# Nanobody variants against a bacterial cytoplasmic protein

Target, a cytoplasmic protein from bacteria: MKQKLLFLVFTDDACRQNHAFMYALECHALGHKVRLILEGPATACLNRLAEGGNFSQLFKRAKDSGLLEGACKTASGGCSTNEKDRDVAKIAGKEGLRLISDLDGHAGIGRFVESGYQIMIF

Starting nanobody (both chains numbered sequentially): QVQLQESGGGLVQPGGSLRLSCAASGFTSSIFVMRWYRQAPGEEREFVAFIRLSDGDTNYADSVKGRFTISRDNGKNTLYLQMNSLKPEDTAVYFCVADRILEPLSWGQGTQVTVSS

In silico complex, binder last:
Amino acid sequence: MKQKLLFLVFTDDACRQNHAFMYALECHALGHKVRLILEGPATACLNRLAEGGNFSQLFKRAKDSGLLEGACKTASGGCSTNEKDRDVAKIAGKEGLRLISDLDGHAGIGRFVESGYQIMIF
Amino acid sequence: QVQLQESGGGLVQPGGSLRLSCAASGFTSSIFVMRWYRQAPGEEREFVAFIRLSDGDTNYADSVKGRFTISRDNGKNTLYLQMNSLKPEDTAVYFCVADRILEPLSWGQGTQVTVSS
């Protein structure tokens, strides 16, 4: 039976971030409808893309599979006046990743709950 | 190990059509997604299309949507890319890719497509 899965990634732990992406890709390959949102400290994972390692490959596969719904705008530093804090938002823009702010500046999940998504939190 | 061999590339005039094929052999039962990528000279590899083998769902890069069609032959482990209304910017080496998730991506050797007057 096909499921609808929203992967909500909060953790700043690199190992858990990698696994969240791996599971999202696995579920997608099995025929489930999968979306992934980066939240809170997890938005900083975008800084790891420049390293060119395993995470950047997982990220590219998820992006090319259409799984990336976006990143929380507030958590990505979109409201900060400090230029260094805005680096994550700049990377998101370069990657074409939407900065989501539909819940008072944050990425809401209500539309996924109403659409029957199971929420997987990391 | 999965082996991938692309064919069907060539020289075509703008507005023309080509059909690329990719024969998959070896340990193919673990493939979940098949993809096409392309690489123009001096550029990075660009996603073109995928097909999910479990249900046949497809997706395309915006630059090819409506012109290219990815498909497969259920009985022959063959992936296709039908390319219509070709433009000079479609000139690239086209790669077939197999995604076995627990393994590195498996890449074919590539086939050259050249769109020129």

All structures and binding effects described here were predicted, and none was measured.

## 1. D55Y

D55Y was flagged as a possible affinity loss. It replaced a small acid in the binder's CDR2 with an aromatic ring. Neither version had a reliable pose, so contacts could not explain the drop. The starting design remained the parent.

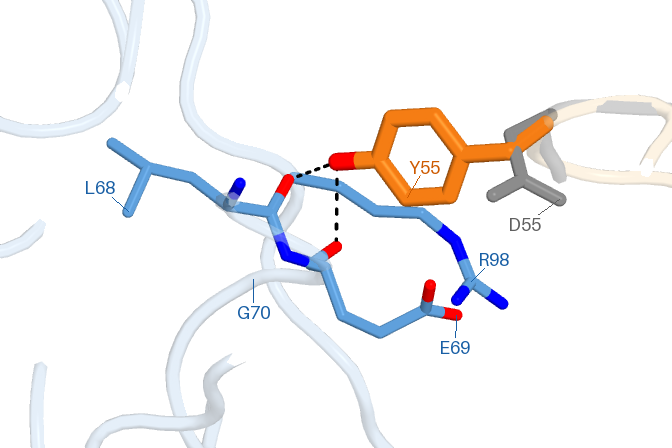
D55Y with target L68, E69, G70 and R98, the old binder overlaid on the new pose (old side chain gray, new orange, target residues blue). Each close-up shows one of several predicted models, with close polar atoms joined by dashes; the description keeps to bonds found in a majority of the models.

## 2. V33F and L105D

The V33F/L105D variant was predicted to bind more weakly than the parent. It added bulk in CDR1 and a negative charge in CDR3. Placement stayed uncertain, neither mutation could be singled out, and both were dropped.

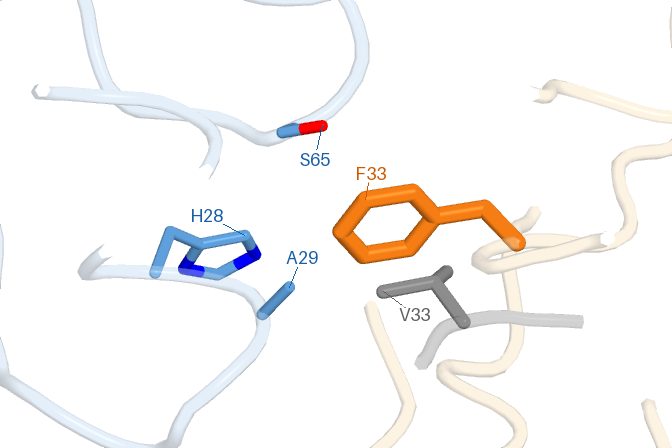
V33F with target H28, A29 and S65.

## 3. I101E

With I101E, the modelled complex became less stable. Exchanging a hydrophobic CDR3 side chain for an acid left the binding mode unresolved, and the isoleucine stayed.

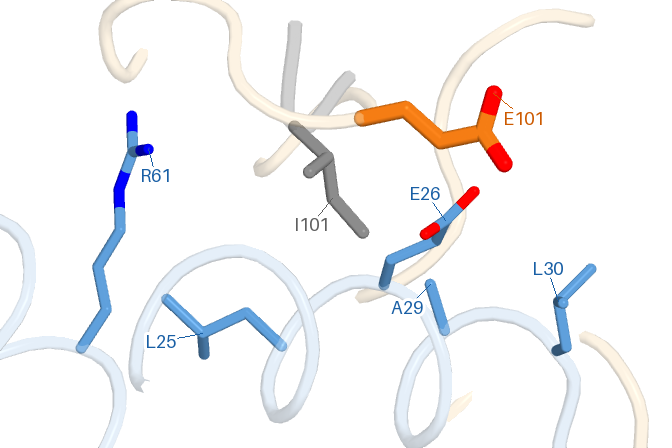
I101E with target L25, E26, A29, L30 and R61.

## 4. R35L

The predicted binding outlook for R35L was negative. Leucine removed a charge and hydrogen-bond donors from CDR1, but there were no dependable contacts to compare. The parent was kept.

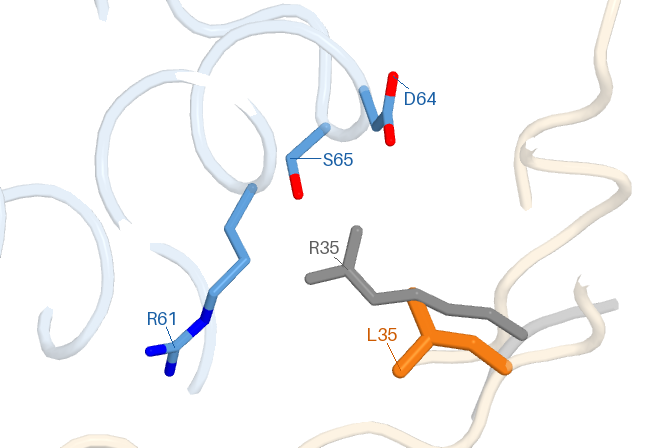
R35L with target R61, D64 and S65.

## 5. R52Q and L105D

R52Q with L105D was flagged as a possible loss of affinity. CDR2 lost a positive charge and CDR3 gained a negative one. The nanobody still had no clear placement, and the pair was discarded.

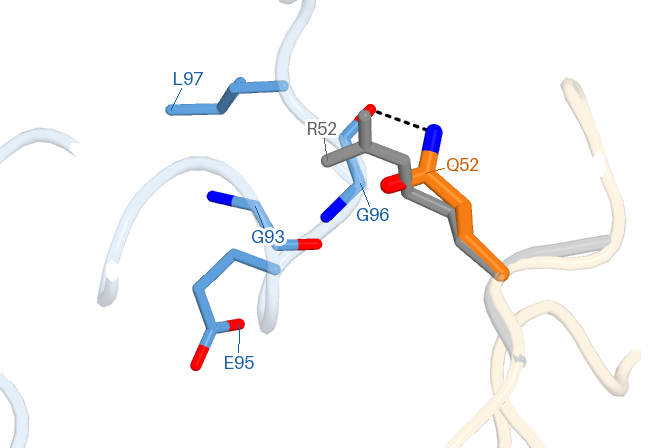
R52Q with target G93, E95, G96 and L97, the old binder overlaid on the new pose.

## 6. R52D

Computed binding of the R52D variant was weaker than the parent's. This CDR2 charge reversal yielded no trustworthy pose from which to read a cause, and it was not retained.

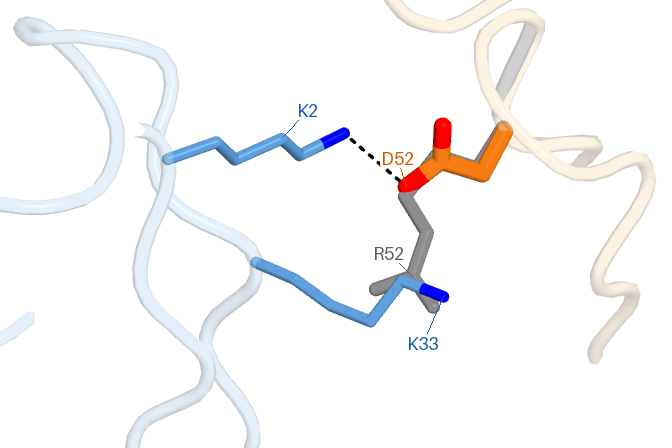
R52D with target K2 and K33.

## 7. S54I

Once the binder acquired S54I, the complex was predicted to be far more stable. A defined pose emerged, with the new CDR2 isoleucine resting against target L30. Replacing a small polar side chain with a branched hydrocarbon plausibly gave the loop a foothold on this helical leucine. The variant became the parent.

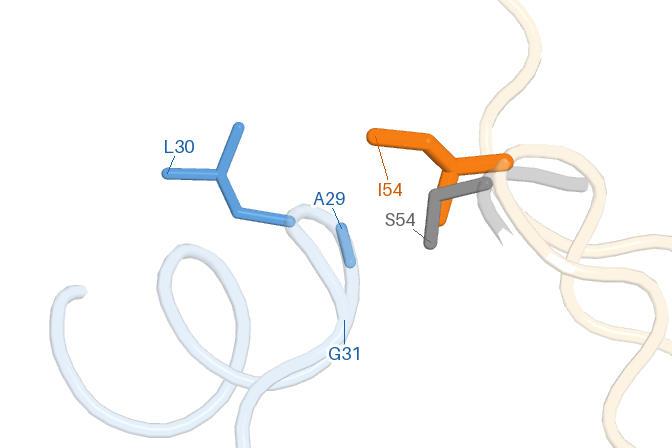
S54I with target A29, L30 and G31.

## 8. L105P

For L105P, the computed outlook was unfavorable. The CDR3 leucine had lain against target R61, which proline only grazed. Binder E103 also lost its backbone hydrogen bond to R61, while binder R100 gained one. Proline's short reach and constrained backbone may have shifted the loop, and the leucine was kept.

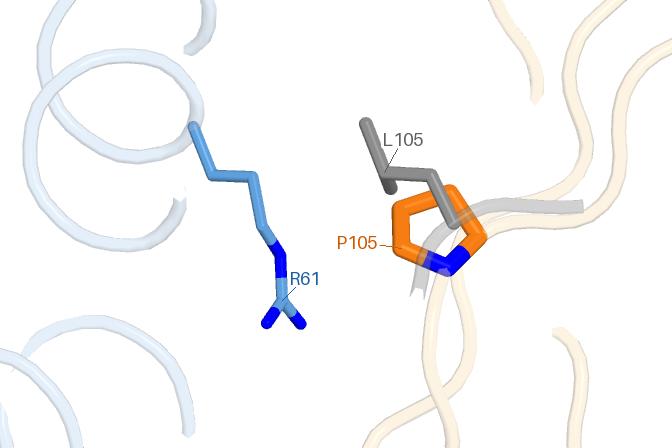
L105P with target R61.

## 9. R35Y

R35Y was flagged for a large predicted affinity loss. Binder R35 had hydrogen-bonded to target S65, and with tyrosine the pose became unreliable. A rigid ring probably could not present a donor where the long, flexible arginine did. The mutation was dropped.

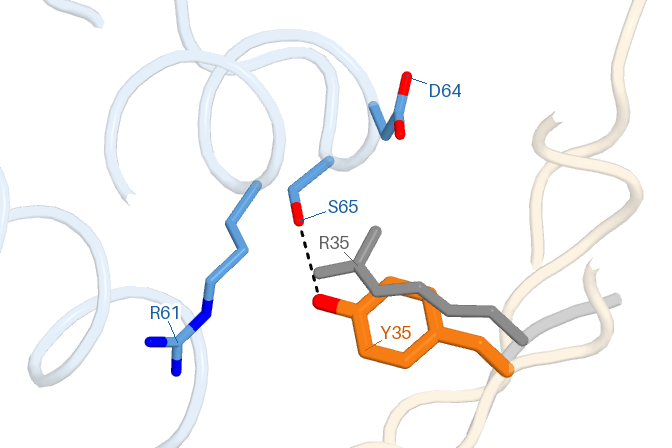
R35Y with target R61, D64 and S65.

## 10. N59Y and I101L

The N59Y/I101L variant was predicted to bind more strongly than the parent. In CDR2, N59 had made no lasting contact, whereas tyrosine spread across target D64, S65 and G66 at the end of a helix. In CDR3, I101 had touched target A29, while leucine met target L25 and E26 instead.

The ring's broad face and leucine's different branching could each have improved the fit, but their contributions were not separated. Both entered the new parent.

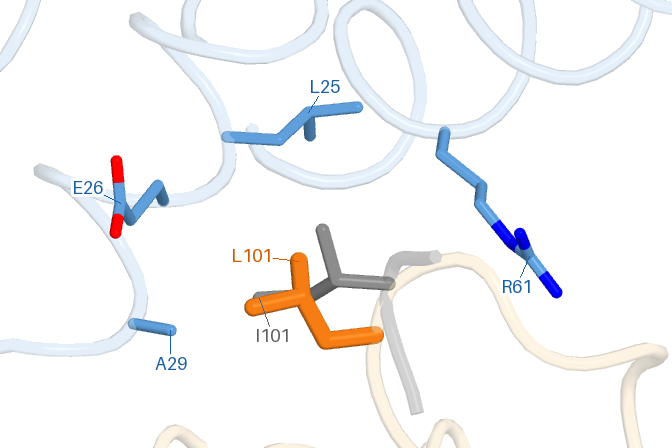
I101L with target L25, E26, A29 and R61.

## 11. R52T

With R52T, the modelled complex was much less stable. Binder R52 had hydrogen-bonded to the backbone of target H28, G31 and H32 and to the H28 side chain, and had packed against H28 and G31. Threonine, presumably too short for this network, left no dependable pose. Arginine stayed, despite its proximity to the like-charged target K2.

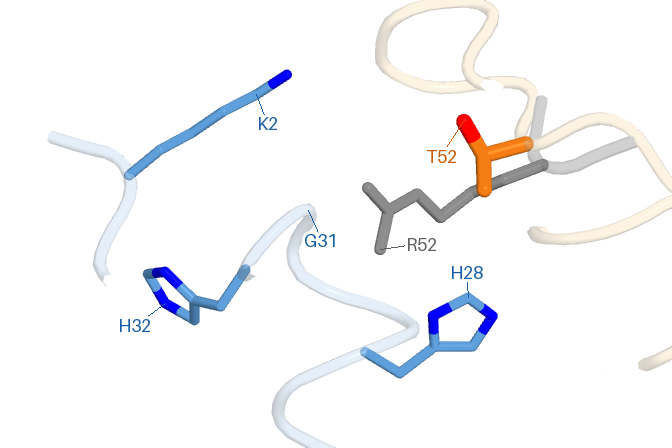
R52T with target K2, H28, G31 and H32.

## 12. D55Q

The predicted outlook for D55Q was strongly negative. Binder D55 had only brushed target K2 and G31, yet glutamine made the whole placement uncertain. Such light contacts did not explain so large an effect, although attraction to K2 or a role in shaping CDR2 might have mattered. The parent was unchanged.

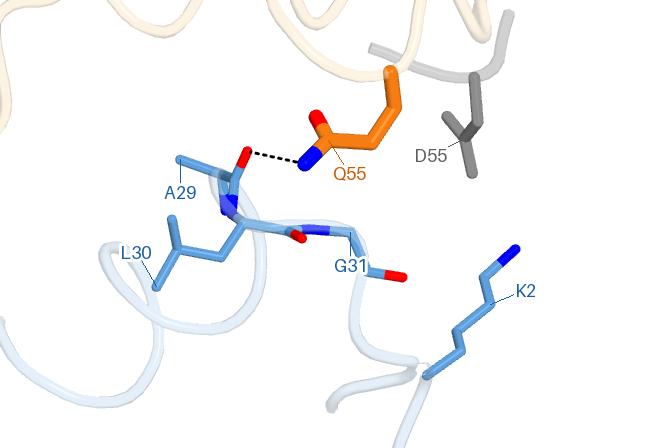
D55Q with target K2, A29, L30 and G31.

## 13. R35T and L101F

R35T with L101F was flagged for a steep predicted drop in affinity. In the parent, R35 hydrogen-bonded to target S65 while lying near the like-charged target R61, and L101 sat against target L25 and E26. The variant had no settled pose. Threonine may have fallen short, or phenylalanine may have crowded the helix; neither was carried forward.

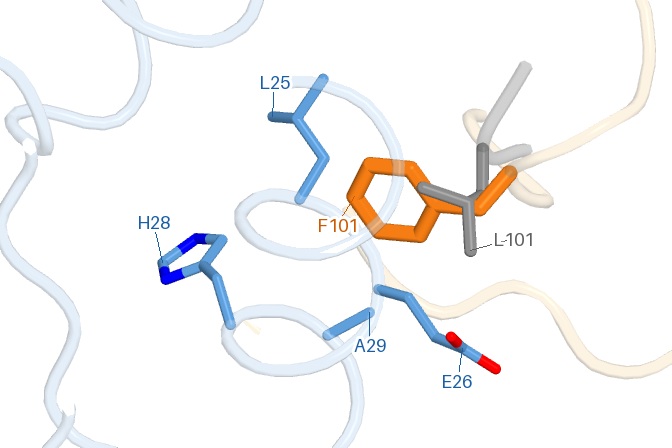
L101F with target L25, E26, H28 and A29.

## 14. D99M

Modelled binding of the D99M variant was weaker than the parent's. The CDR3 aspartate had formed a salt bridge with target R61, which neutral methionine scarcely reached. Binder framework residue Y37 also lost its packing against target K60 and D64 and its hydrogen bond to D64.

Binder F32 and L101 gained contact with target L30, and binder L102 gained a backbone hydrogen bond to R61. These apparently did not make up for the losses, and aspartate was retained.

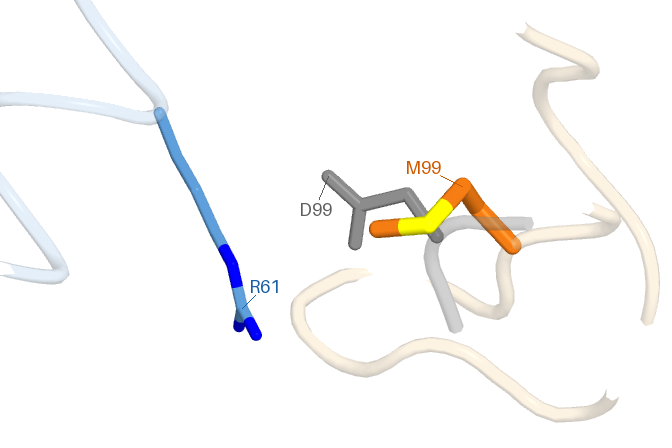
D99M with target R61.

## 15. R52S and L105F

Given R52S and L105F, the complex was expected to be far less stable. The parent's R52 network around target H28, G31 and H32 and its L105 contact with target R61 gave way to an unresolved pose. Shortening residue 52 was a likely cause, as with R52T, but phenylalanine's effect was not isolated. Both were discarded.

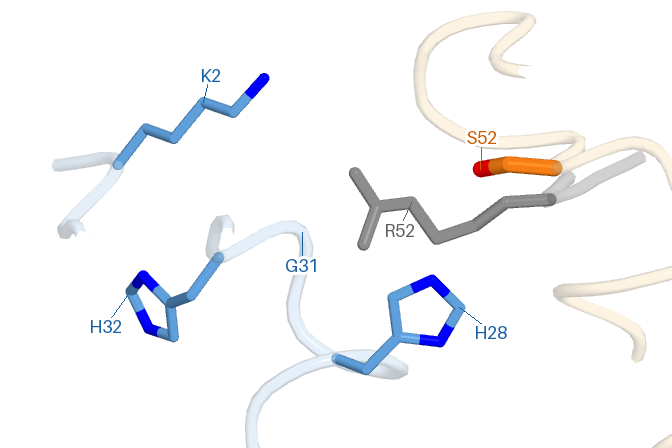
R52S with target K2, H28, G31 and H32.

## 16. D55H

The computed outlook for D55H was very poor. Histidine replaced the aspartate that skimmed target K2 and G31, and the pose became unreliable. Tyrosine, glutamine and histidine were all larger and lacked the negative charge, so either size or charge could have mattered. D55 stayed.

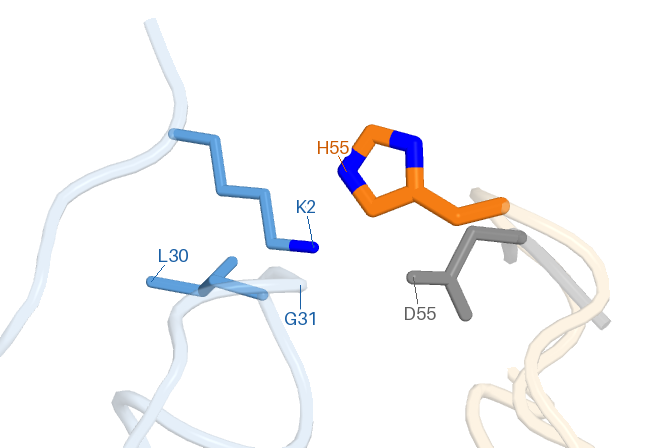
D55H with target K2, L30 and G31.

## 17. D99L and L101V

D99L with L101V was flagged for a major predicted affinity loss. Leucine could not form the binder's salt bridge to target R61, and valine shortened the side chain that had met target L25 and E26. No clear pose remained. The result was consistent with D99M, though valine may have contributed, and the pair was dropped.

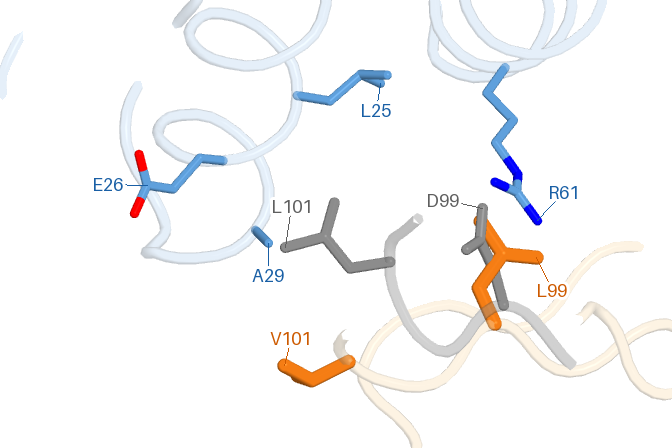
L101V and D99L with target L25, E26, A29 and R61, the variant overlaid on the parent's pose.

## 18. F50H

The F50H variant was predicted to bind more strongly than the parent. The CDR2 phenylalanine had packed against target H28 and S65. Histidine gave up the H28 contact, kept S65 and hydrogen-bonded to the backbone of target D64. A smaller, polar ring seemed to suit this helix end, where backbone carbonyls are often free to accept a bond. The mutation was kept.

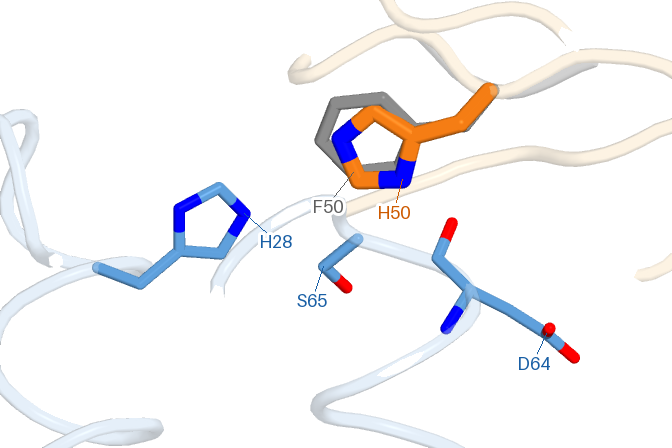
F50H with target H28, D64 and S65.

## What the predictions favored

The best design carried F50H, S54I, N59Y and I101L. It had a confidently modelled interface and far better predicted binding than the start.

Final nanobody: QVQLQESGGGLVQPGGSLRLSCAASGFTSSIFVMRWYRQAPGEEREFVAHIRLIDGDTYYADSVKGRFTISRDNGKNTLYLQMNSLKPEDTAVYFCVADRLLEPLSWGQGTQVTVSS

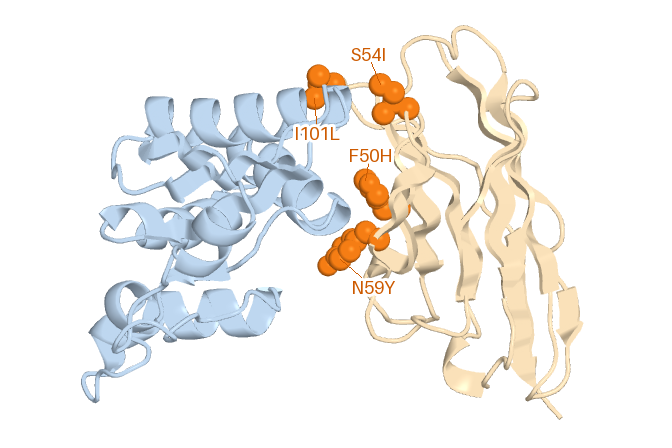
The final complex, with the target pale blue, the binder pale orange and side chains differing from the start as orange spheres.

Around target D64 to G66, the predictions favored hydrogen-bond donors and aromatic rings. Binder R35 bonded to S65, Y37 to D64 and H50 to the D64 backbone, while F47 and Y59 supplied packing. Target R61 was best served by an acid at binder position 99, supported by L105 and the E103 backbone.

The turn at target H28 to H32 favored a long donor, arginine, at binder position 52. Nearby, a small acid was preferred at 55, where aspartate formed a salt bridge with target K2 in the final model. Target M22, L25, E26 and A29 were covered by hydrophobic binder residues L102, L101 and F32. Isoleucine at 54 brought the large early predicted gain, although its contact with target L30 was no longer evident in the final model.

The predictions argued against replacing binder R35 or R52, even with like charges nearby, against exchanging D55 or D99 for larger neutral residues, and against proline at 105.